Nanobody side chains at the surface of host specificity protein A

The target was host specificity protein A from an unclassified bacteriophage of the Studiervirinae, and the sequence used may represent just one domain of it. Its site spanned several strands, the adjoining loops and part of a helix, and offered a mixture of aromatic rings, charged side chains and exposed backbone.

Target sequence: MILMGLTTKCFFRGADEPLYTYEALHKYCLQESQDVERTKEVLEGLHRYEVYVYDQDGNVIACTYLVRYLCMHHGDVIALAALWIDKSYRDAVSVQKAITREVVTVCKMFGITKYQRSKHLSKTKQLIITKEIPNGIH

Starting nanobody: DVQLQASGGGSVQAGGSLRLSCVASQNIIERAVVGWYRQVPGSQRERVALIIADDTTYAGSVEGRFTISRDNAKNSIYLQMNNLKPEDSAVYYCRAPFYLTYWGQGTQVTVSS

A model of the two together, with the target as the first chain:
């Protein structure tokens, strides 16, 4: 889908399938100081939806990996693993909306009403944010 | 390593057609963002056409005249260029980011009046 010059793509991949592209993985790992091979191995071990946002020149500028997860406190949720937005787009509402729209779509596919992401406050602290999608039809 | 080899450029009169080809050395075309870009000396490369999964986009100046396509079995992408204009003269490059952004060697397109 193209929105405001952005193209957003979402793909299902099974646990033993390689990532659709590794460009976004490399950009995420560079920006967030993560090990590429470990991150690749973890992600490729998951049943997941891969979300990518591209600018109008075809550069990937954001990604996330959506995983169904049974949370002890909230029940079934869609977790946003490895959420990455290029630093030049961190405050761009259009990029955030593009990602959230795909998250809501995946939630609705599974009849799941909540999604989670983490915010790393320090090396030893993270904030888990659980949100409810708008009331929707399953 | 991924290598991209572009070909099919040449000289043509205005109104003519050319078809560019780009072959990747690895089987990445089906799953990569693929595209054609062009550059006139002294300018930045500009997007001409992209395939992002099943979507295609074109620069406004070429829409309706150029068509990007791919053949996954041949690991190739193509640019069909119709109704060529002198302002289409440039070096054309193919691109297929996967691990890193890979650029093909350029192929010169020259359109004369």
């Amino acid at each position: 889908m193209i929105l405001m010059g952005l193209t957003t793509k979402c793909f299902f991949r099974g646990a033993d399938e390689p990532l659709y592209t590794y460009e976004a993985l490399h950009k995420y790992c560079l920006q967030e100081s993560q090990d590429v091979e470990r991150t690749k191995e973890v992600l490729e071990g998951l049943h997941r939806y891969e979300v990518y946002v591209y600018d109008q020149d075809g550069n990937v500028i954001a990604c996330t990996y959506l995983v169904r997860y049974l949370c002890m406190h909230h029940g079934d949720v869609i977790a946003l693993a490895a959420l990455w937005i290029d630093k030049s787009y961190r405050d761009a509402v259009s990029v955030q909306k593009a990602i959230t729209r795909e998250v809501v779509t995946v939630c609705k596919m599974f009849g799941i009403t909540k999604y989670q992401r983490s915010k790393h406050l320090s090396k030893t602290k993270q904030l888990i944010i659980t949100k409810e999608i708008p009331n929707g039809i399953h | 390593d991924v290598q991209l080899q572009a070909s099919g450029g040449g000289s043509v009169q205005a109104g003519g057609s050319l078809r560019l080809s780009c072959v990747a050395s690895q089987n990445i075309i089906e799953r990569a963002v693929v595209g054609w870009y062009r550059q006139v000396p002294g300018s930045q490369r500009e997007r001409v056409a992209l395939i992002i999964a099943d979507d295609t986009t074109y620069a406004g100046s070429v829409e309706g005249r150029f068509t990007i396509s791919r053949d996954n079995a041949k690991n190739s992408i193509y640019l069909q260029m119709n109704n060529l204009k002198p302002e289409d003269s440039a070096v054309y490059y193919c691109r297929a980011p996967f691990y890193l952004t890979y650029w093909g060697q350029g192929t010169q397109v020259t359109v004369s009046s």

Residues are numbered sequentially along each chain, without an antibody numbering scheme. All structures were predicted, and every verdict on binding came from a computed assessment of the interface, not from experiment. A script chose the swaps, and each candidate was built on and compared with the running best, initially the starting nanobody.

1. The first candidate carried V33->L in CDR1, and predicted binding was greatly reduced. The binder's V33 had rested against target Y54, whereas the leucine version could not be placed on the target with confidence. Leucine is also hydrophobic but reaches farther, so it may have crowded a snug contact. The swap was dropped.

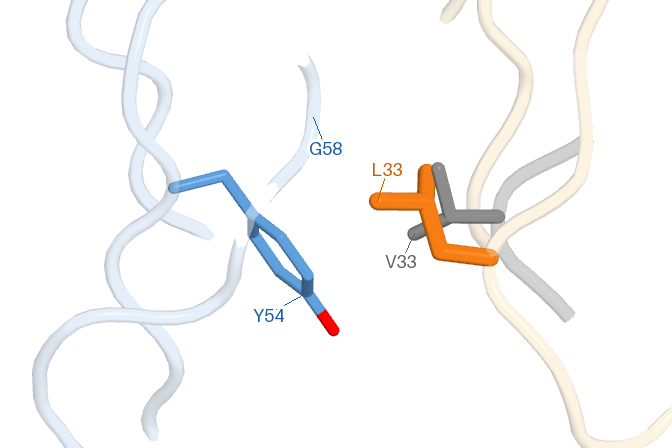
V33->L is shown beside target Y54 and G58, with the old side chain in gray, the new one in orange and target residues in blue. The close-ups each come from a single predicted structure, whose polar contacts are dashed; the text counts only contacts that most of the models share.

2. With R31->K, also in CDR1, the nanobody was predicted to bind worse. The arginine had lain against target P18 and Y20 and hydrogen-bonded to the backbone of L19, despite the like charge of target R13 nearby. Lysine gave no reliable pose. It kept the charge but lacked arginine's flat, hydrogen-bonding tip, which perhaps suited this loop. Arginine stayed.

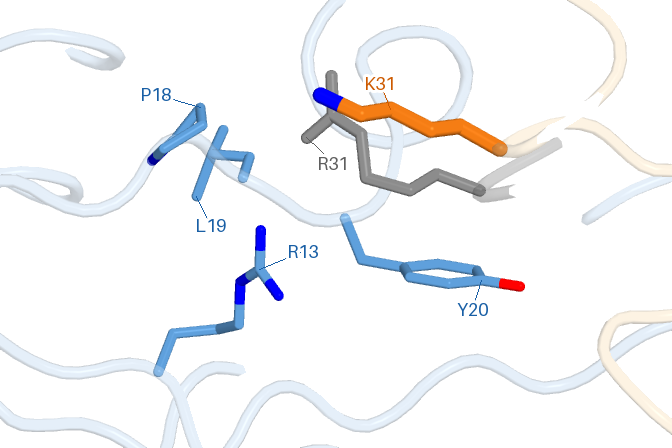
R31->K is shown with target R13, P18, L19 and Y20.

3. P97->I, in CDR3, was predicted to be highly deleterious. The proline had sat against target E23, and with isoleucine the arrangement of the complex became uncertain. A bulkier, branched side chain may not have fitted so close to the target's helix. The running best stood.

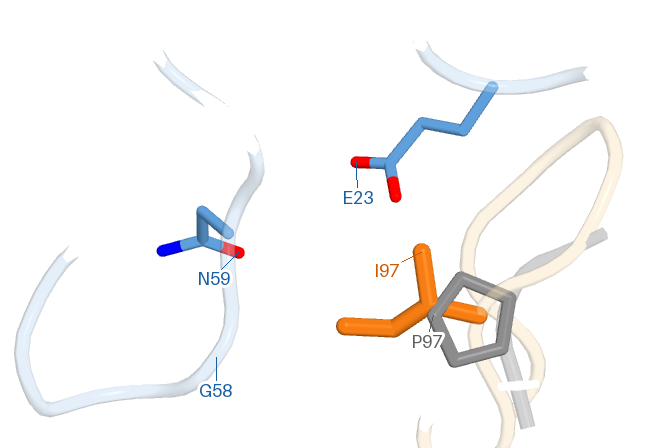
P97->I is shown with target E23, G58 and N59.

4. Two CDR2 swaps came together, L50->K and I52->Q, and were predicted to diminish binding sharply. The binder's L50 had touched target D57, while I52 had nestled against target T7, K9 and Y54. No dependable pose remained. Replacing hydrophobic side chains with polar ones plausibly disrupted this packing, but the loss could not be assigned to either swap, and both were discarded.

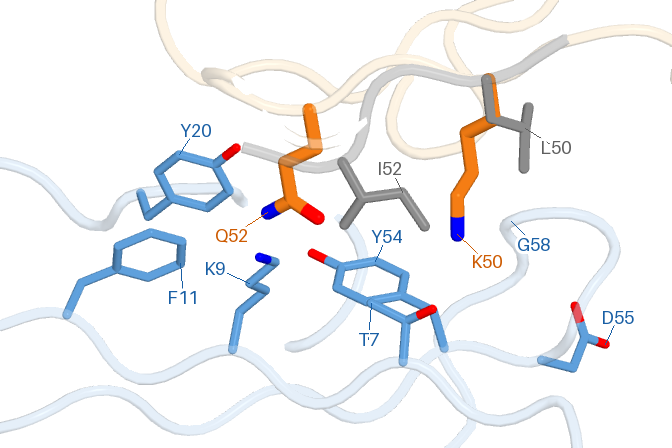
L50->K and I52->Q are laid onto the earlier design's pose, near target T7, K9, Y54 and G58.

5. For F98->N in CDR3, predicted binding was much reduced. The phenylalanine had packed against target Y22, and its backbone had hydrogen-bonded to that of target E23. The asparagine candidate had no trustworthy placement. Asparagine offers the same backbone groups, so the likelier problem was the missing ring, which may have held the loop in position. It was not kept.

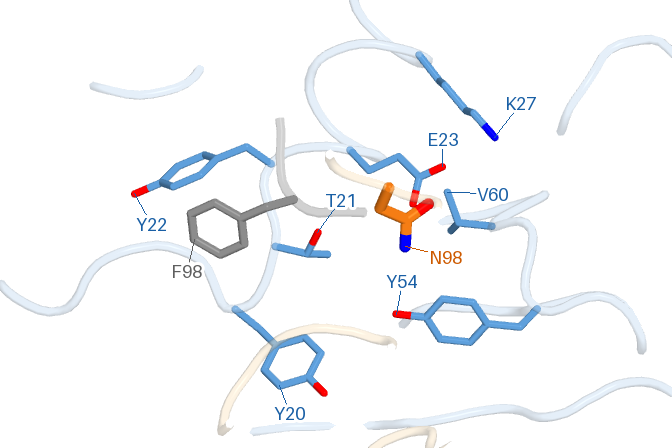
F98->N is laid onto the earlier design's pose, near target Y20, T21, Y22 and E23.

6. The binder's D55->N, in CDR2, was predicted to be very harmful. The aspartate had both packed against target K9 and formed a salt bridge with it, and its replacement left the binding mode unresolved. Since asparagine is nearly the same shape but neutral, the result suggested that the negative charge mattered. Aspartate remained.

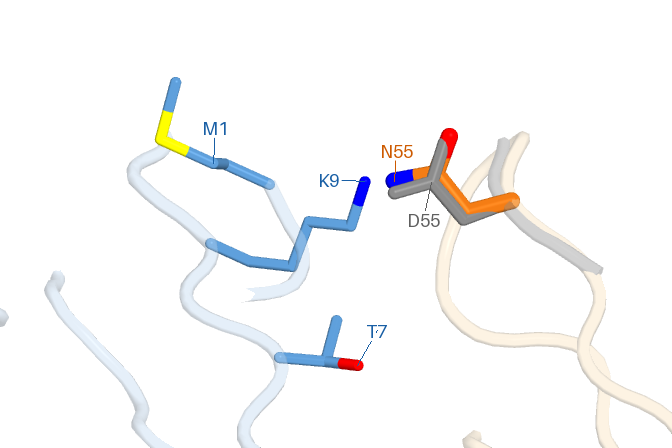
D55->N is laid onto the earlier design's pose, near target M1, T7 and K9.

7. A candidate combining R31->L in CDR1 with F98->M in CDR3 was predicted to bind far worse. The original residues had met target P18, L19 and Y20 on one side and target Y22 and E23 on the other, but no convincing complex emerged with the new pair. Leucine removed the charge repulsion with target R13 along with any side-chain hydrogen bonding, and methionine replaced a flat ring with a flexible chain. Either or both could have been responsible, and neither was retained.

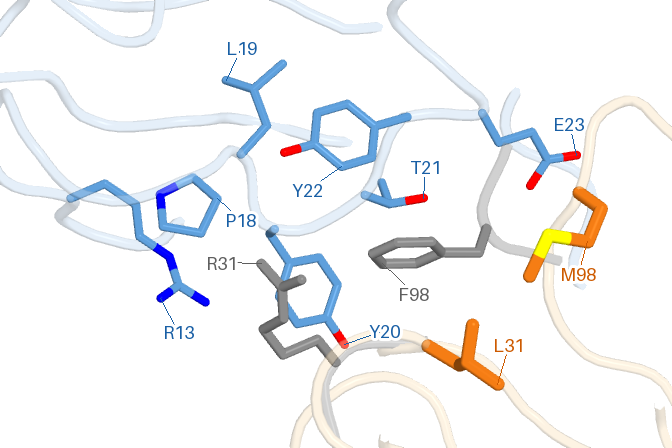
R31->L and F98->M are laid onto the earlier design's pose, near target R13, L19, Y20, Y22 and E23.

8. R95->S, at the base of CDR3, was predicted to diminish binding severely. The arginine had hydrogen-bonded to the backbone of target D57 and to target N59. With serine, the nanobody's position was in doubt. Serine can form hydrogen bonds too, but it was probably too short to reach that loop. The swap was set aside.

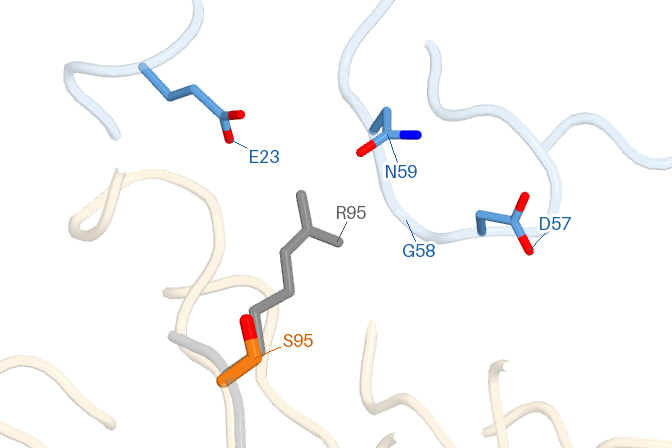
R95->S is laid onto the earlier design's pose, near target E23, D57, G58 and N59.

9. Back in CDR2, I52->F left predicted binding greatly reduced. Isoleucine had fitted against target T7, K9 and Y54, while phenylalanine yielded no credible pose. Hydrophobic character alone seemed insufficient here, and the rigid ring may have been too large for the space. The running best did not change.

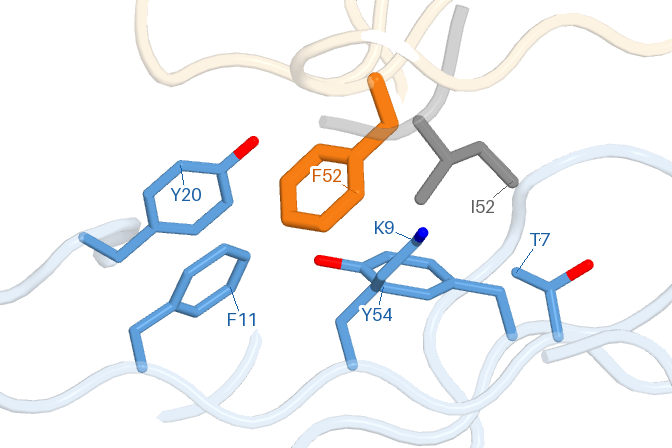
I52->F is laid onto the earlier design's pose, near target T7, K9, F11 and Y54.

10. At the same position, I52->T was predicted to be strongly deleterious. Isoleucine's packing on target T7, K9 and Y54 again gave way to an uncertain complex. Threonine branches like isoleucine but is smaller and more polar. Taken with the phenylalanine result, this suggested a patch that needed hydrophobic bulk of a particular size and shape. Isoleucine was kept.

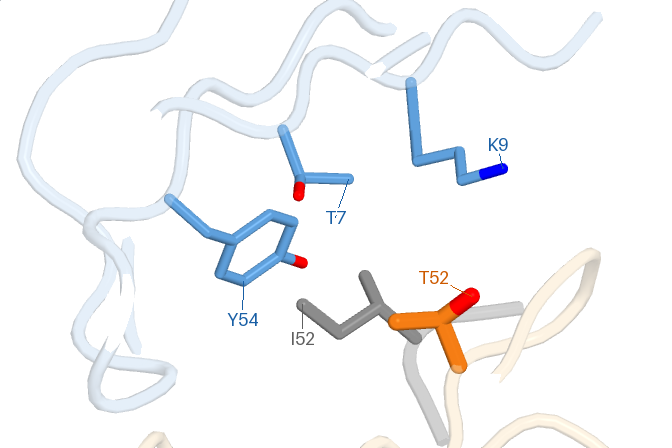
I52->T is laid onto the earlier design's pose, near target T7, K9 and Y54.

11. With Y99->D in CDR3, predicted binding was improved. The tyrosine had leaned on target Y22, whereas the aspartate lay against H26 in the target's helix. A short acidic side chain may have sat more comfortably beside histidine, which can carry some positive charge, although no salt bridge was seen. This candidate became the running best.

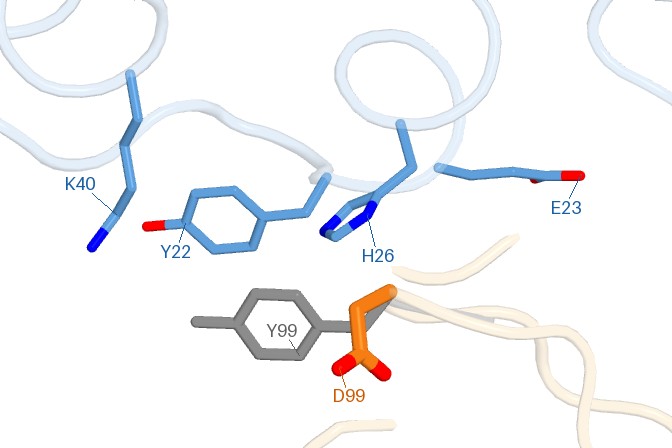
Y99->D is shown with target Y22, E23, H26 and K40.

12. T56->I in CDR2 and F98->Y in CDR3 were together predicted to boost binding. The binder's position 56 had no consistent contact with the target before or after. Y98 kept phenylalanine's packing on target Y22 and its backbone pairing with E23. It also packed on target T21, hydrogen-bonded to it through its own backbone, and paired backbone to backbone with Y22. That closer fit offered a plausible explanation, but neither swap was tested alone, so the credit could not be divided. Both were carried forward.

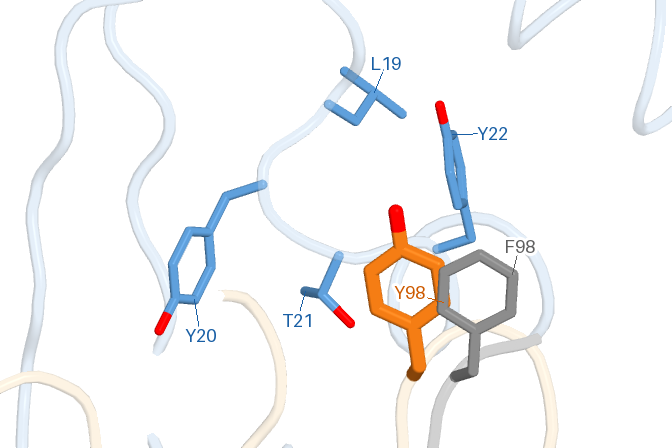
F98->Y is shown with target L19, Y20, T21 and Y22.

13. P97->A, in CDR3, was predicted to be beneficial. Alanine only grazed target E23, where proline had packed against it, but the surroundings shifted. The binder's T101 gained a hydrogen bond to E23, and the backbone of its D99 gained one to target H26. Binder L50 moved its contact from target D57 to G58, and binder R31 lost touch with target P18. Given the earlier isoleucine result, a small side chain here probably let the loop settle against the helix. Alanine joined the running best.

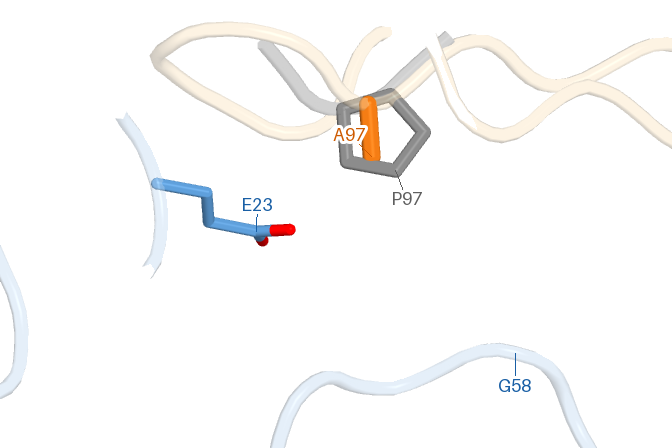
P97->A is shown with target E23 and G58.

14. The candidate with A53->N in CDR2 was predicted to bind much worse. The alanine had been tucked against target K9 and F11, and asparagine produced no clear binding pose. A spot suited to a methyl group may have had little room for a larger, polar amide. The swap was dropped.

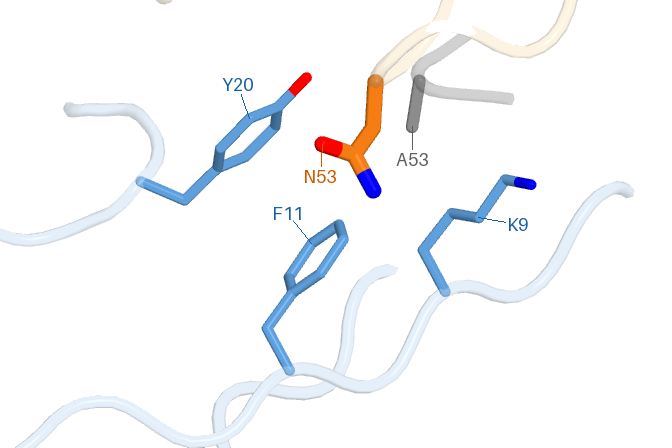
A53->N is shown with target K9, F11 and Y20.

15. L100->F, in CDR3, was predicted to be helpful. Leucine had only brushed target E23, whereas phenylalanine packed against target H26, and the backbone of binder T101 gained a hydrogen bond to E23. The aromatic ring likely gave the histidine a broader surface to rest on and steadied this end of the loop. The swap was kept.

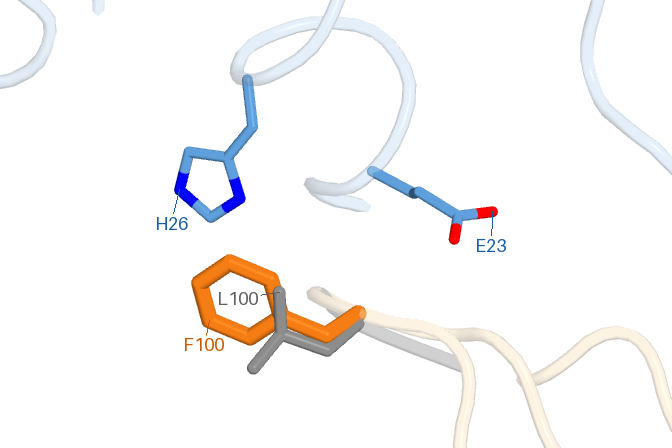
L100->F is shown with target E23 and H26.

That last candidate was the best overall. It carried T56->I, P97->A, F98->Y, Y99->D and L100->F, had a confidently modelled interface, and was predicted to bind far better than the starting nanobody.

Final nanobody: DVQLQASGGGSVQAGGSLRLSCVASQNIIERAVVGWYRQVPGSQRERVALIIADDITYAGSVEGRFTISRDNAKNSIYLQMNNLKPEDSAVYYCRAAYDFTYWGQGTQVTVSS

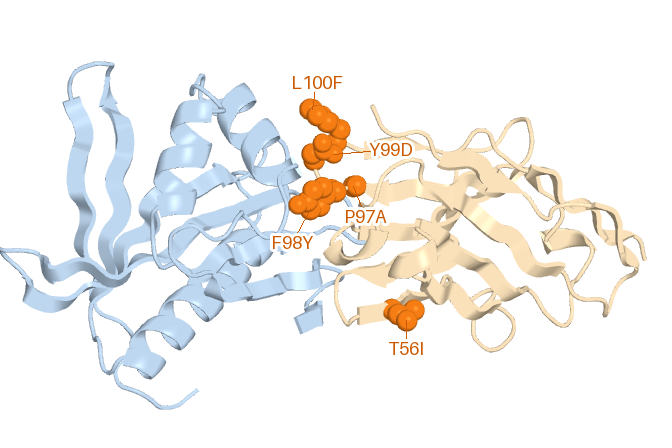
The final complex is shown with the target in pale blue, the binder in pale orange and the side chains that differ from the start as orange spheres.

So what did this target want from a binder? Against its strands, the predictions favored closely sized hydrophobic side chains: binder V33 on target Y54, I52 on target T7, K9 and Y54, and A53 on target K9 and F11. They favored negative charge beside target K9, supplied by binder D55 and, in the final model, by binder D54 as well.

At the target's loops, they favored arginine at binder position 31, against target Y20, and at position 95, hydrogen-bonding to target D57, G58 and N59. The framework's Y37 and R47 also bonded to the backbone of target D57 and Q56, respectively, though neither was varied.

Along target T21 to H26, the predictions favored a CDR3 with a small residue at 97, an aromatic ring at 98, aspartate at 99 and phenylalanine at 100, much of it held by backbone hydrogen bonds. They argued against extra bulk at binder positions 33, 53 and 97, a change of size or polarity at 52, neutralizing D55, replacing either of the two tested arginines, or losing the ring at 98.